# Side-chain replacements in an antibody Fv modelled against a Fusobacterium DUF1934 protein

The target is a DUF1934 domain-containing protein from Fusobacterium: MGGTAIKGNFILKIKDSYNEESFEKLAGEMEGELKEDIENINFFLKNSQNEYSIKLENKELSLIRNSENKLNINLKFNGEKNNFFYKIENFKQNFLVLGEKYSYNIKNKSFEFSYLLLDENHDEINKITITVEQL

The starting Fv, with VH and VL each numbered sequentially, is: VH: QVQLVQSGAEVKKPGASVKVSCKAFGYTFIFYYIHWVRQAPGQGLEWVGWINPLFANTNYAQKFQGRVTMTRDTSISTAYMELSRLRSDDTAVYYCARKPFKRRHFDIWGQGTMVTVSS VL: DIQMTQSPSSVSASVGDRVTIACRASESIGNQLNWYQQRPGKAPQLLIYAASNLESGVPSRFSGSGSGTDFTLTINSLQPEDFATYYCQQSERYPRTFGGGTKLEIK

Predicted complex (target, then binder):
Amino acid sequence: MGGTAIKGNFILKIKDSYNEESFEKLAGEMEGELKEDIENINFFLKNSQNEYSIKLENKELSLIRNSENKLNINLKFNGEKNNFFYKIENFKQNFLVLGEKYSYNIKNKSFEFSYLLLDENHDEINKITITVEQL
Amino acid sequence: QVQLVQSGAEVKKPGASVKVSCKAFGYTFIFYYIHWVRQAPGQGLEWVGWINPLFANTNYAQKFQGRVTMTRDTSISTAYMELSRLRSDDTAVYYCARKPFKRRHFDIWGQGTMVTVSS
Amino acid sequence: DIQMTQSPSSVSASVGDRVTIACRASESIGNQLNWYQQRPGKAPQLLIYAASNLESGVPSRFSGSGSGTDFTLTINSLQPEDFATYYCQQSERYPRTFGGGTKLEIK
Repeated sequence: MGGTAIKGNFILKIKDSYNEESFEKLAGEMEGELKEDIENINFFLKNSQNEYSIKLENKELSLIRNSENKLNINLKFNGEKNNFFYKIENFKQNFLVLGEKYSYNIKNKSFEFSYLLLDENHDEINKITITVEQL
Repeated sequence: QVQLVQSGAEVKKPGASVKVSCKAFGYTFIFYYIHWVRQAPGQGLEWVGWINPLFANTNYAQKFQGRVTMTRDTSISTAYMELSRLRSDDTAVYYCARKPFKRRHFDIWGQGTMVTVSS
Repeated sequence: DIQMTQSPSSVSASVGDRVTIACRASESIGNQLNWYQQRPGKAPQLLIYAASNLESGVPSRFSGSGSGTDFTLTINSLQPEDFATYYCQQSERYPRTFGGGTKLEIK
């Protein structure tokens, strides 16, 4: 993961399985070997509300968001589910997450990954797609 | 019993802000989007925006962008809508409505909160 | 934005009548059309989703049909509690948009 980090502005988009879509503008940096069959990419992005660390390495992805709480999502893209422990103040809920795919679009300068969000009974709650686009 | 209970009526002057609350009962709050819809007296329904309580991400109708803020407090299962720089044509009943993640419709609505903006 | 046009804007009918309400979208929305009932002074309530699916607990005298741009809500054998305003709403794209409403009044 050595090499020069690219600093700039980014848009993070979150889309669910029913086209519910939101976005936020972030500043920060990315580092990685940018190709369509991407193997490594690392983002550190922030704005006044949120701080994100997104790292793809060894076909695994970690997403950490620091804000009012710390969200920590770890994805494998090999059919294995991971625990996702959601906690804010006195509320907590356990989920399972299952990585589906990731890719880099050279034309759009965007990294995209998707995962299933499952309940404790392994039933699908939602499918989430996150796109990080360099501006 | 599944329900959404909103805060009481508000009377505001132009230029002020209002914050309406929407408390959820009888279901898992973070599994459903909360939408806000308003209805001016004698008029139809207008979508304002949504919040996903799980991630706190939002989507606002363009006409409200920059004036509306939607938040939530998961510890008390409550969503909020704050509208700033009020003007007389913001006078309306403001509804919160629940939308399941895998559906596109609102299945449960709050009772509404009348917001009156007058000089 | 997708414009939703309802007709008629109002209709007078008697208990036992059959009433049909039309809703037209300015561009195709597939089957992503919902119907809500609003009684005076009350919040809207879902009747029909995805054009033709009856919400749980809604009487079978309500039905919906249509796809693309043209949709219909039908109420068979009106009951006293059916006198309300009816709104269609498209859920294909954001912003979600509503029809102007159809007020159903007792004759």

All structures are computed, and every statement about binding is a prediction drawn from them rather than a measurement.

## The VH loops

The first variant, VH K102T, replaces a CDR-H3 lysine that rests against target Y18 and hydrogen bonds to the backbone of target E124. When we introduce it, we see far looser predicted binding, and the starting design remains the incumbent. Threonine still meets Y18 but loses the hydrogen bond, which suggests that the reach or positive charge of lysine matters.

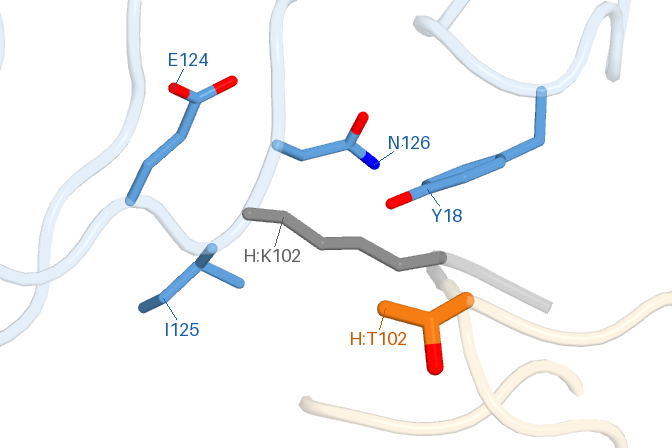
VH K102T, with the old side chain in gray, the new one in orange and target Y18, E124, I125 and N126 in blue. In every panel, a dashed line is a polar contact in that particular model; the text follows the consensus of the predictions, so the two can differ.

In CDR-H2, VH L54I alters a leucine that lies against target Y86 and F95 and bonds to Y86 through its backbone. The model indicates a weaker interface. Isoleucine keeps both interactions with Y86 but loses F95, although VH F55 picks up target I73. Branching nearer the backbone probably fits this aromatic surface less well.

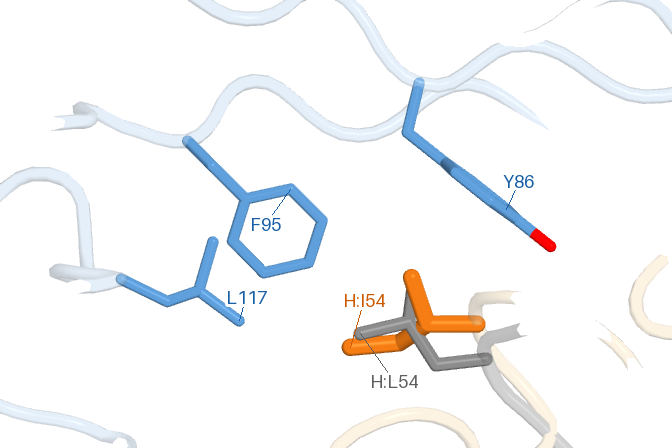
VH L54I beside target Y86, F95 and L117.

VH N59R lengthens a CDR-H2 residue that hydrogen bonds to the backbone of target E21. In a word, the prediction is neutral, and the incumbent stands. Arginine makes the same bond, and its charge appears to add nothing.

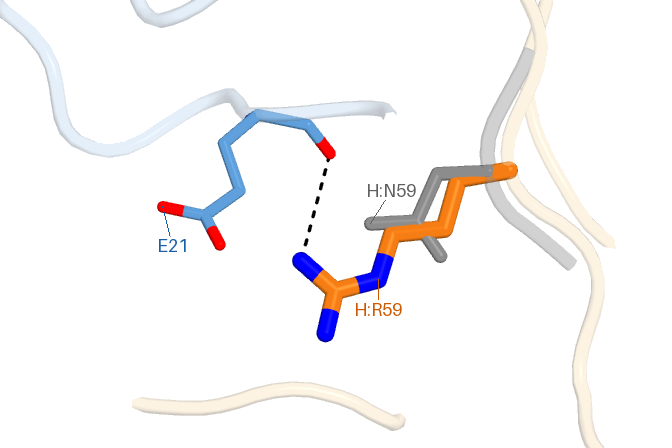
VH N59R beside target E21.

VH Y33H replaces a CDR-H1 tyrosine that hydrogen bonds to target D16 and leans on target E20. With histidine in place, we see much looser computed binding. The model cannot place this variant reliably, so its contacts are unknown. The shorter histidine may be unable to serve both acidic residues.

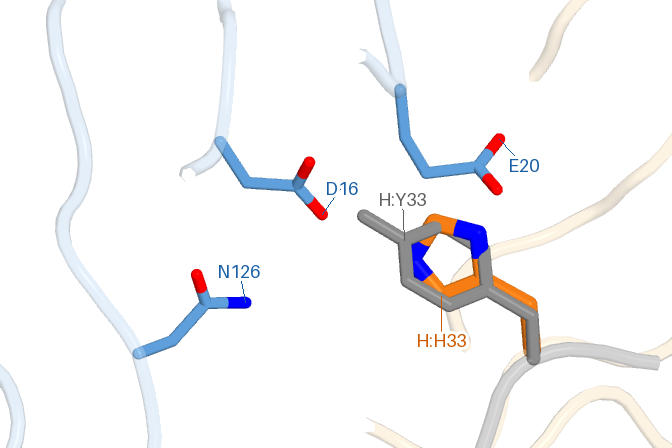
VH Y33H with target D16, E20 and N126.

Also in CDR-H1, VH F31I exchanges a ring that touches target F95 and I125 for a branched aliphatic group. According to the model, the interface strengthens, and this variant becomes the incumbent. Isoleucine keeps both partners, while VH F55 gains target I73 and VH S75 loses its hydrogen bond to target E89. The smaller side chain may fit more comfortably, but the contacts do not settle the cause.

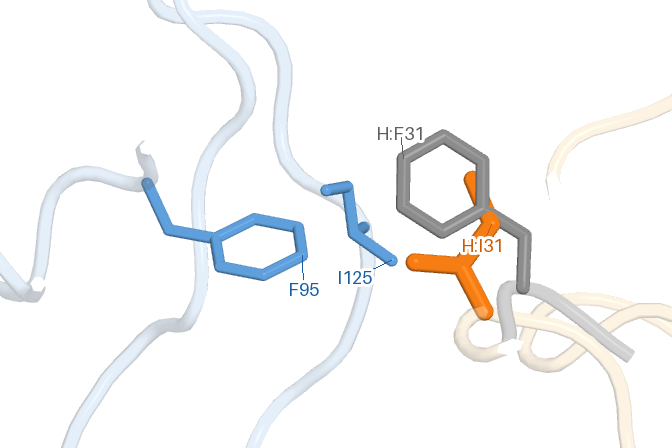
VH F31I beside target F95 and I125.

VH A56G removes a CDR-H2 methyl group from a residue that only grazes target E68. The predicted result is, in short, better, and the replacement is carried forward. Glycine itself merely brushes target R65, but VH L54 gains target F84, and VH F55 trades target I73 for I14 and Y52. In the framework, VH R72 loses its hydrogen bond to target Y86, and VH T74 leaves target I88. The flexibility of glycine plausibly lets the neighbouring hydrophobic residues seat more deeply.

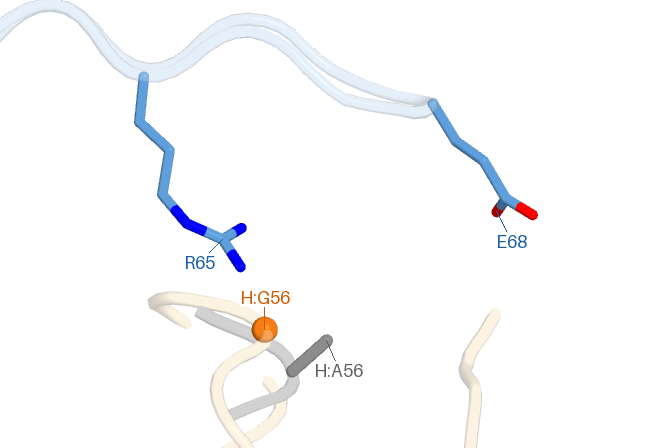
VH A56G near target R65 and E68.

## CDR-L3 and the acidic stretch of the target

VL Y94Q replaces a tyrosine that lies against target E20 and hydrogen bonds to it. Introducing glutamine gives tighter predicted binding, and the variant takes over as incumbent. Glutamine bonds to the backbone of target E21 instead, and VL R96 forms a salt bridge with E20. VH W50 also gains target S22, and VH R104 gains target Y18. Removing the ring may give the VL arginine access to the carboxylate.

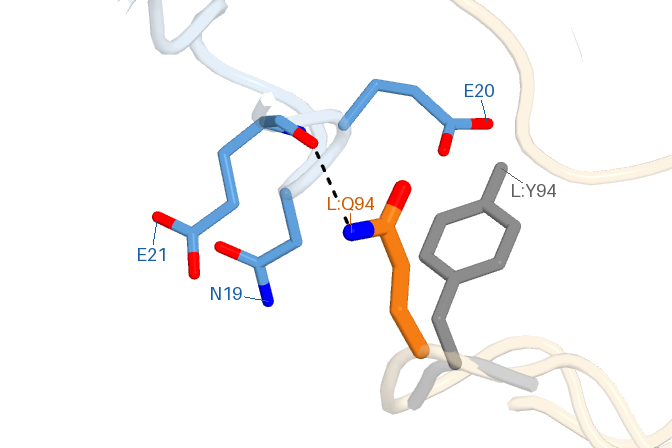
VL Y94Q beside target N19, E20 and E21.

## The hydrophobic VH contacts and nearby loop positions

VH I30V shortens a CDR-H1 residue that sits among target Y86, F91, Q93 and F95. The model finds the interface about as strong, and the incumbent is retained. Valine loses Q93 but keeps the aromatic partners, which probably supply most of the useful burial.

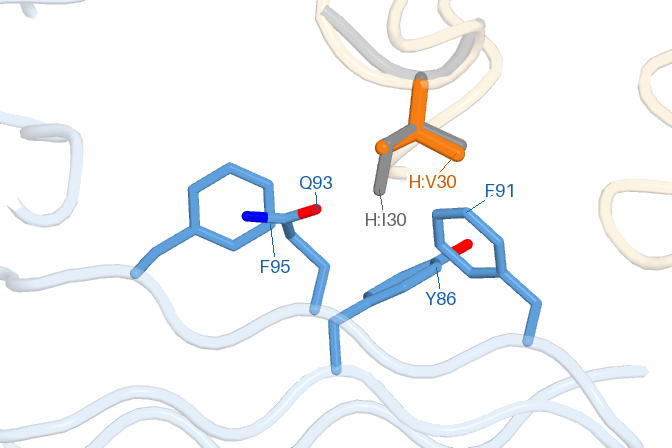
VH I30V among target Y86, F91, Q93 and F95.

VH P100E places an acid at a CDR-H3 position with no persistent target contact. The computed effect is best summed up as neutral, and proline stays. Glutamate likewise finds no partner, which may explain the tolerance, and added packing of VH Y33 against target D16 brings no evident benefit.

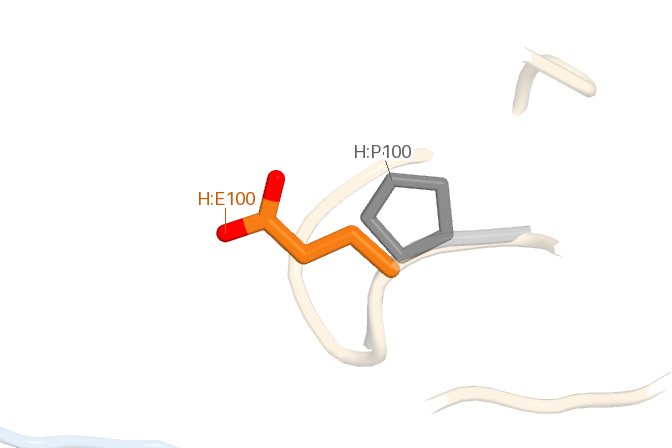
VH P100E, with no target residue close enough to be drawn.

VH F55Y adds a hydroxyl to the CDR-H2 ring enclosed by target I14, Y52, L63, R65, L71 and I130, at a position whose backbone bonds to R65. On making this change, we see looser modelled binding. Tyrosine keeps the backbone bond and L71, meets target I128 and hydrogen bonds to target Y115, but gives up the other packing. The hydroxyl seems to reposition the ring, at a cost that the new bond does not repay.

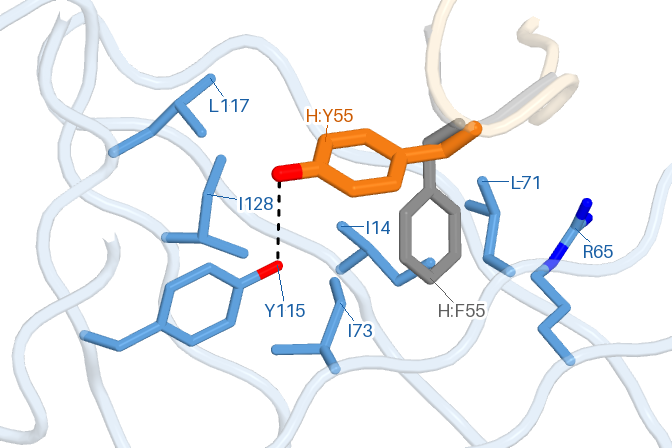
VH F55Y among target I14, R65, L71, Y115 and I128.

VH F55N puts a small amide into the same largely hydrophobic pocket. The model reports a weakened interface. Asparagine retains only the backbone bond to target R65. New hydrogen bonds join VH L54 to target Y86 and VH N57 to R65, while VH N57 and T74 lose packing. Together with the tyrosine result, this suggests that polar bonds substitute poorly for nonpolar filling of the pocket.

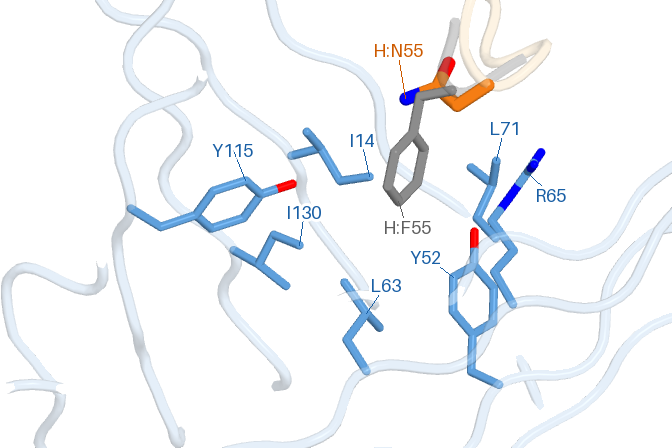
VH F55N among target I14, Y52, L63, R65, L71 and I130.

Further along CDR-H2, VH T58P replaces a threonine in marginal contact with target S22. In one word, the prediction is worse. Proline touches S22 just as lightly, but VH N59 loses its bond to the backbone of target E21. Proline restricts the main chain and lacks an amide hydrogen, so it probably displaces its neighbour.

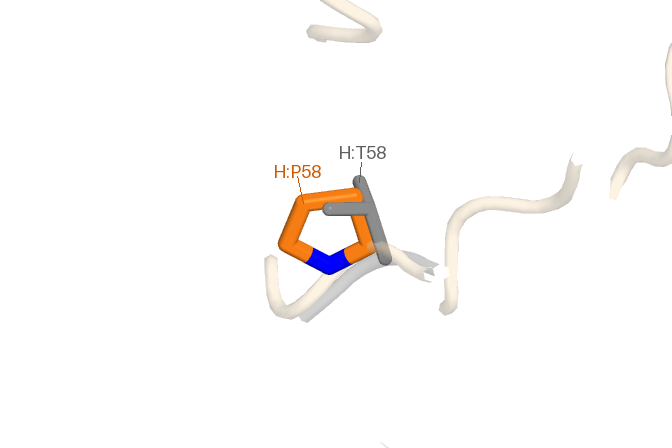
VH T58P, with no target residue within drawing distance.

## Positions around the interface rim

VL G30S adds a small side chain in CDR-L1, where glycine makes no lasting contact with the target. When serine is introduced, predicted binding holds steady, and the incumbent is unchanged. Serine also has no stable partner, and VH R104 leaves target Y18, a contact that appears dispensable.

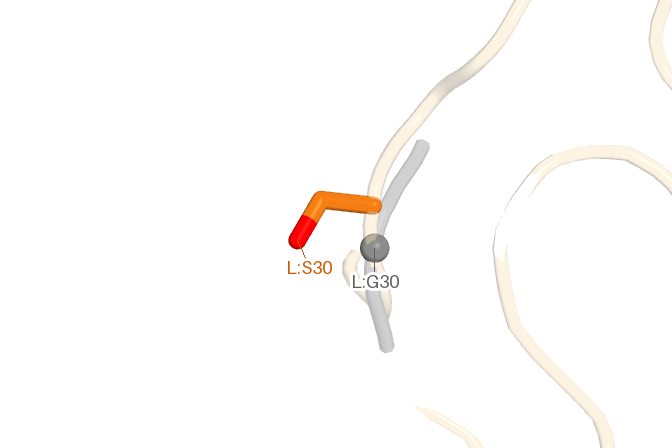
VL G30S, with no target residue near enough to show.

VH F101L replaces a CDR-H3 ring resting on target I125 and N126. The model has the interface holding its strength, and phenylalanine is kept. Leucine only skims I125, VH K102 leaves that residue, and VH K99 loses its salt bridge to target E20. The contacts do not explain why these losses cost so little.

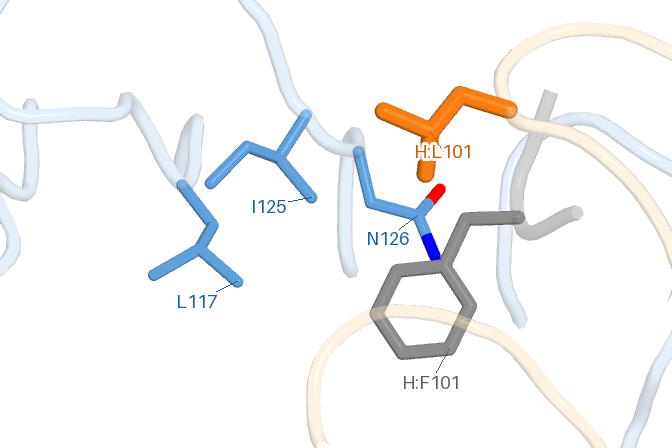
VH F101L near target L117, I125 and N126.

VH T58S removes a methyl group from the threonine that brushes target S22. Put briefly, the computed outcome is neutral, so the incumbent stands. Serine keeps the faint contact, and the VH N59 bond survives, consistent with a position that needs a suitable backbone more than a particular side chain.

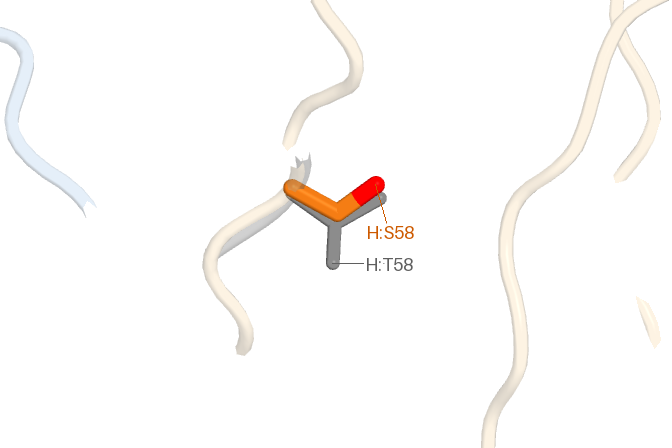
VH T58S, with no target residue close enough to appear.

VH R104G removes the CDR-H3 side chain that lies against target Y18. With glycine here, we see essentially unchanged predicted binding, and the replacement is not adopted. Glycine scarcely reaches Y18, while VH Y33 adds packing against target D16. As with VL G30S, the arginine contact seems to contribute little.

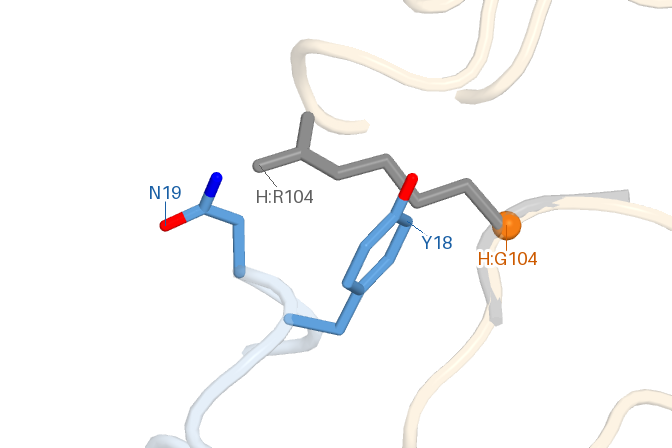
VH R104G near target Y18 and N19.

VL Q94R replaces the CDR-L3 glutamine bonded to the backbone of target E21. In the model the interface is neither stronger nor weaker, and glutamine stays. Arginine instead lies along E21, forms a salt bridge with it and hydrogen bonds to target N19. These polar arrangements appear interchangeable, so the earlier gain here may owe more to losing tyrosine than to acquiring glutamine.

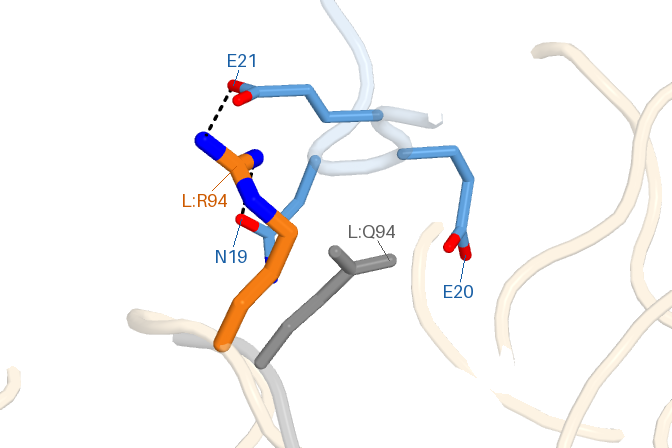
VL Q94R beside target N19, E20 and E21.

## The interface as a whole

The best design combines VH F31I/A56G with VL Y94Q. Its interface is modelled with confidence, and its predicted binding is far better than that of the starting Fv.

Its sequence is: VH: QVQLVQSGAEVKKPGASVKVSCKAFGYTFIIYYIHWVRQAPGQGLEWVGWINPLFGNTNYAQKFQGRVTMTRDTSISTAYMELSRLRSDDTAVYYCARKPFKRRHFDIWGQGTMVTVSS VL: DIQMTQSPSSVSASVGDRVTIACRASESIGNQLNWYQQRPGKAPQLLIYAASNLESGVPSRFSGSGSGTDFTLTINSLQPEDFATYYCQQSERQPRTFGGGTKLEIK

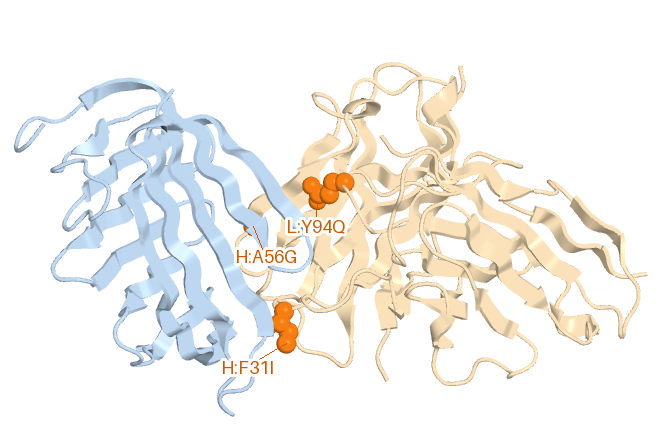
The final complex, with the target in pale blue, the binder in pale orange and the side chains that differ from the start as orange spheres.

The predictions favor a closely fitted hydrophobic core. Phenylalanine at VH 55 suits the pocket around target I14, Y52 and L71, and leucine at VH 54 suits target F84, Y86 and F95, with glycine at VH 56 apparently helping both to settle. Branched aliphatic residues serve well alongside them: isoleucine at VH 31, and isoleucine or valine at VH 30.

Around this core, they favor polar partners for the target's acidic residues and backbone. These include tyrosine at VH 33 for target D16 and E20, a hydrogen-bond donor at VH 59 for the backbone of target E21, and glutamine or arginine at VL 94, with VL R96 paired to E20. Lysine is strongly preferred to threonine at VH 102, beside target Y18, even though its bond to target E124 is absent from the final model.

The changes to avoid are tyrosine or asparagine at VH 55, isoleucine at VH 54, proline at VH 58, histidine at VH 33 and threonine at VH 102. VH 100, 101 and 104 and VL 30 each tolerate the one replacement tried, with no predicted gain.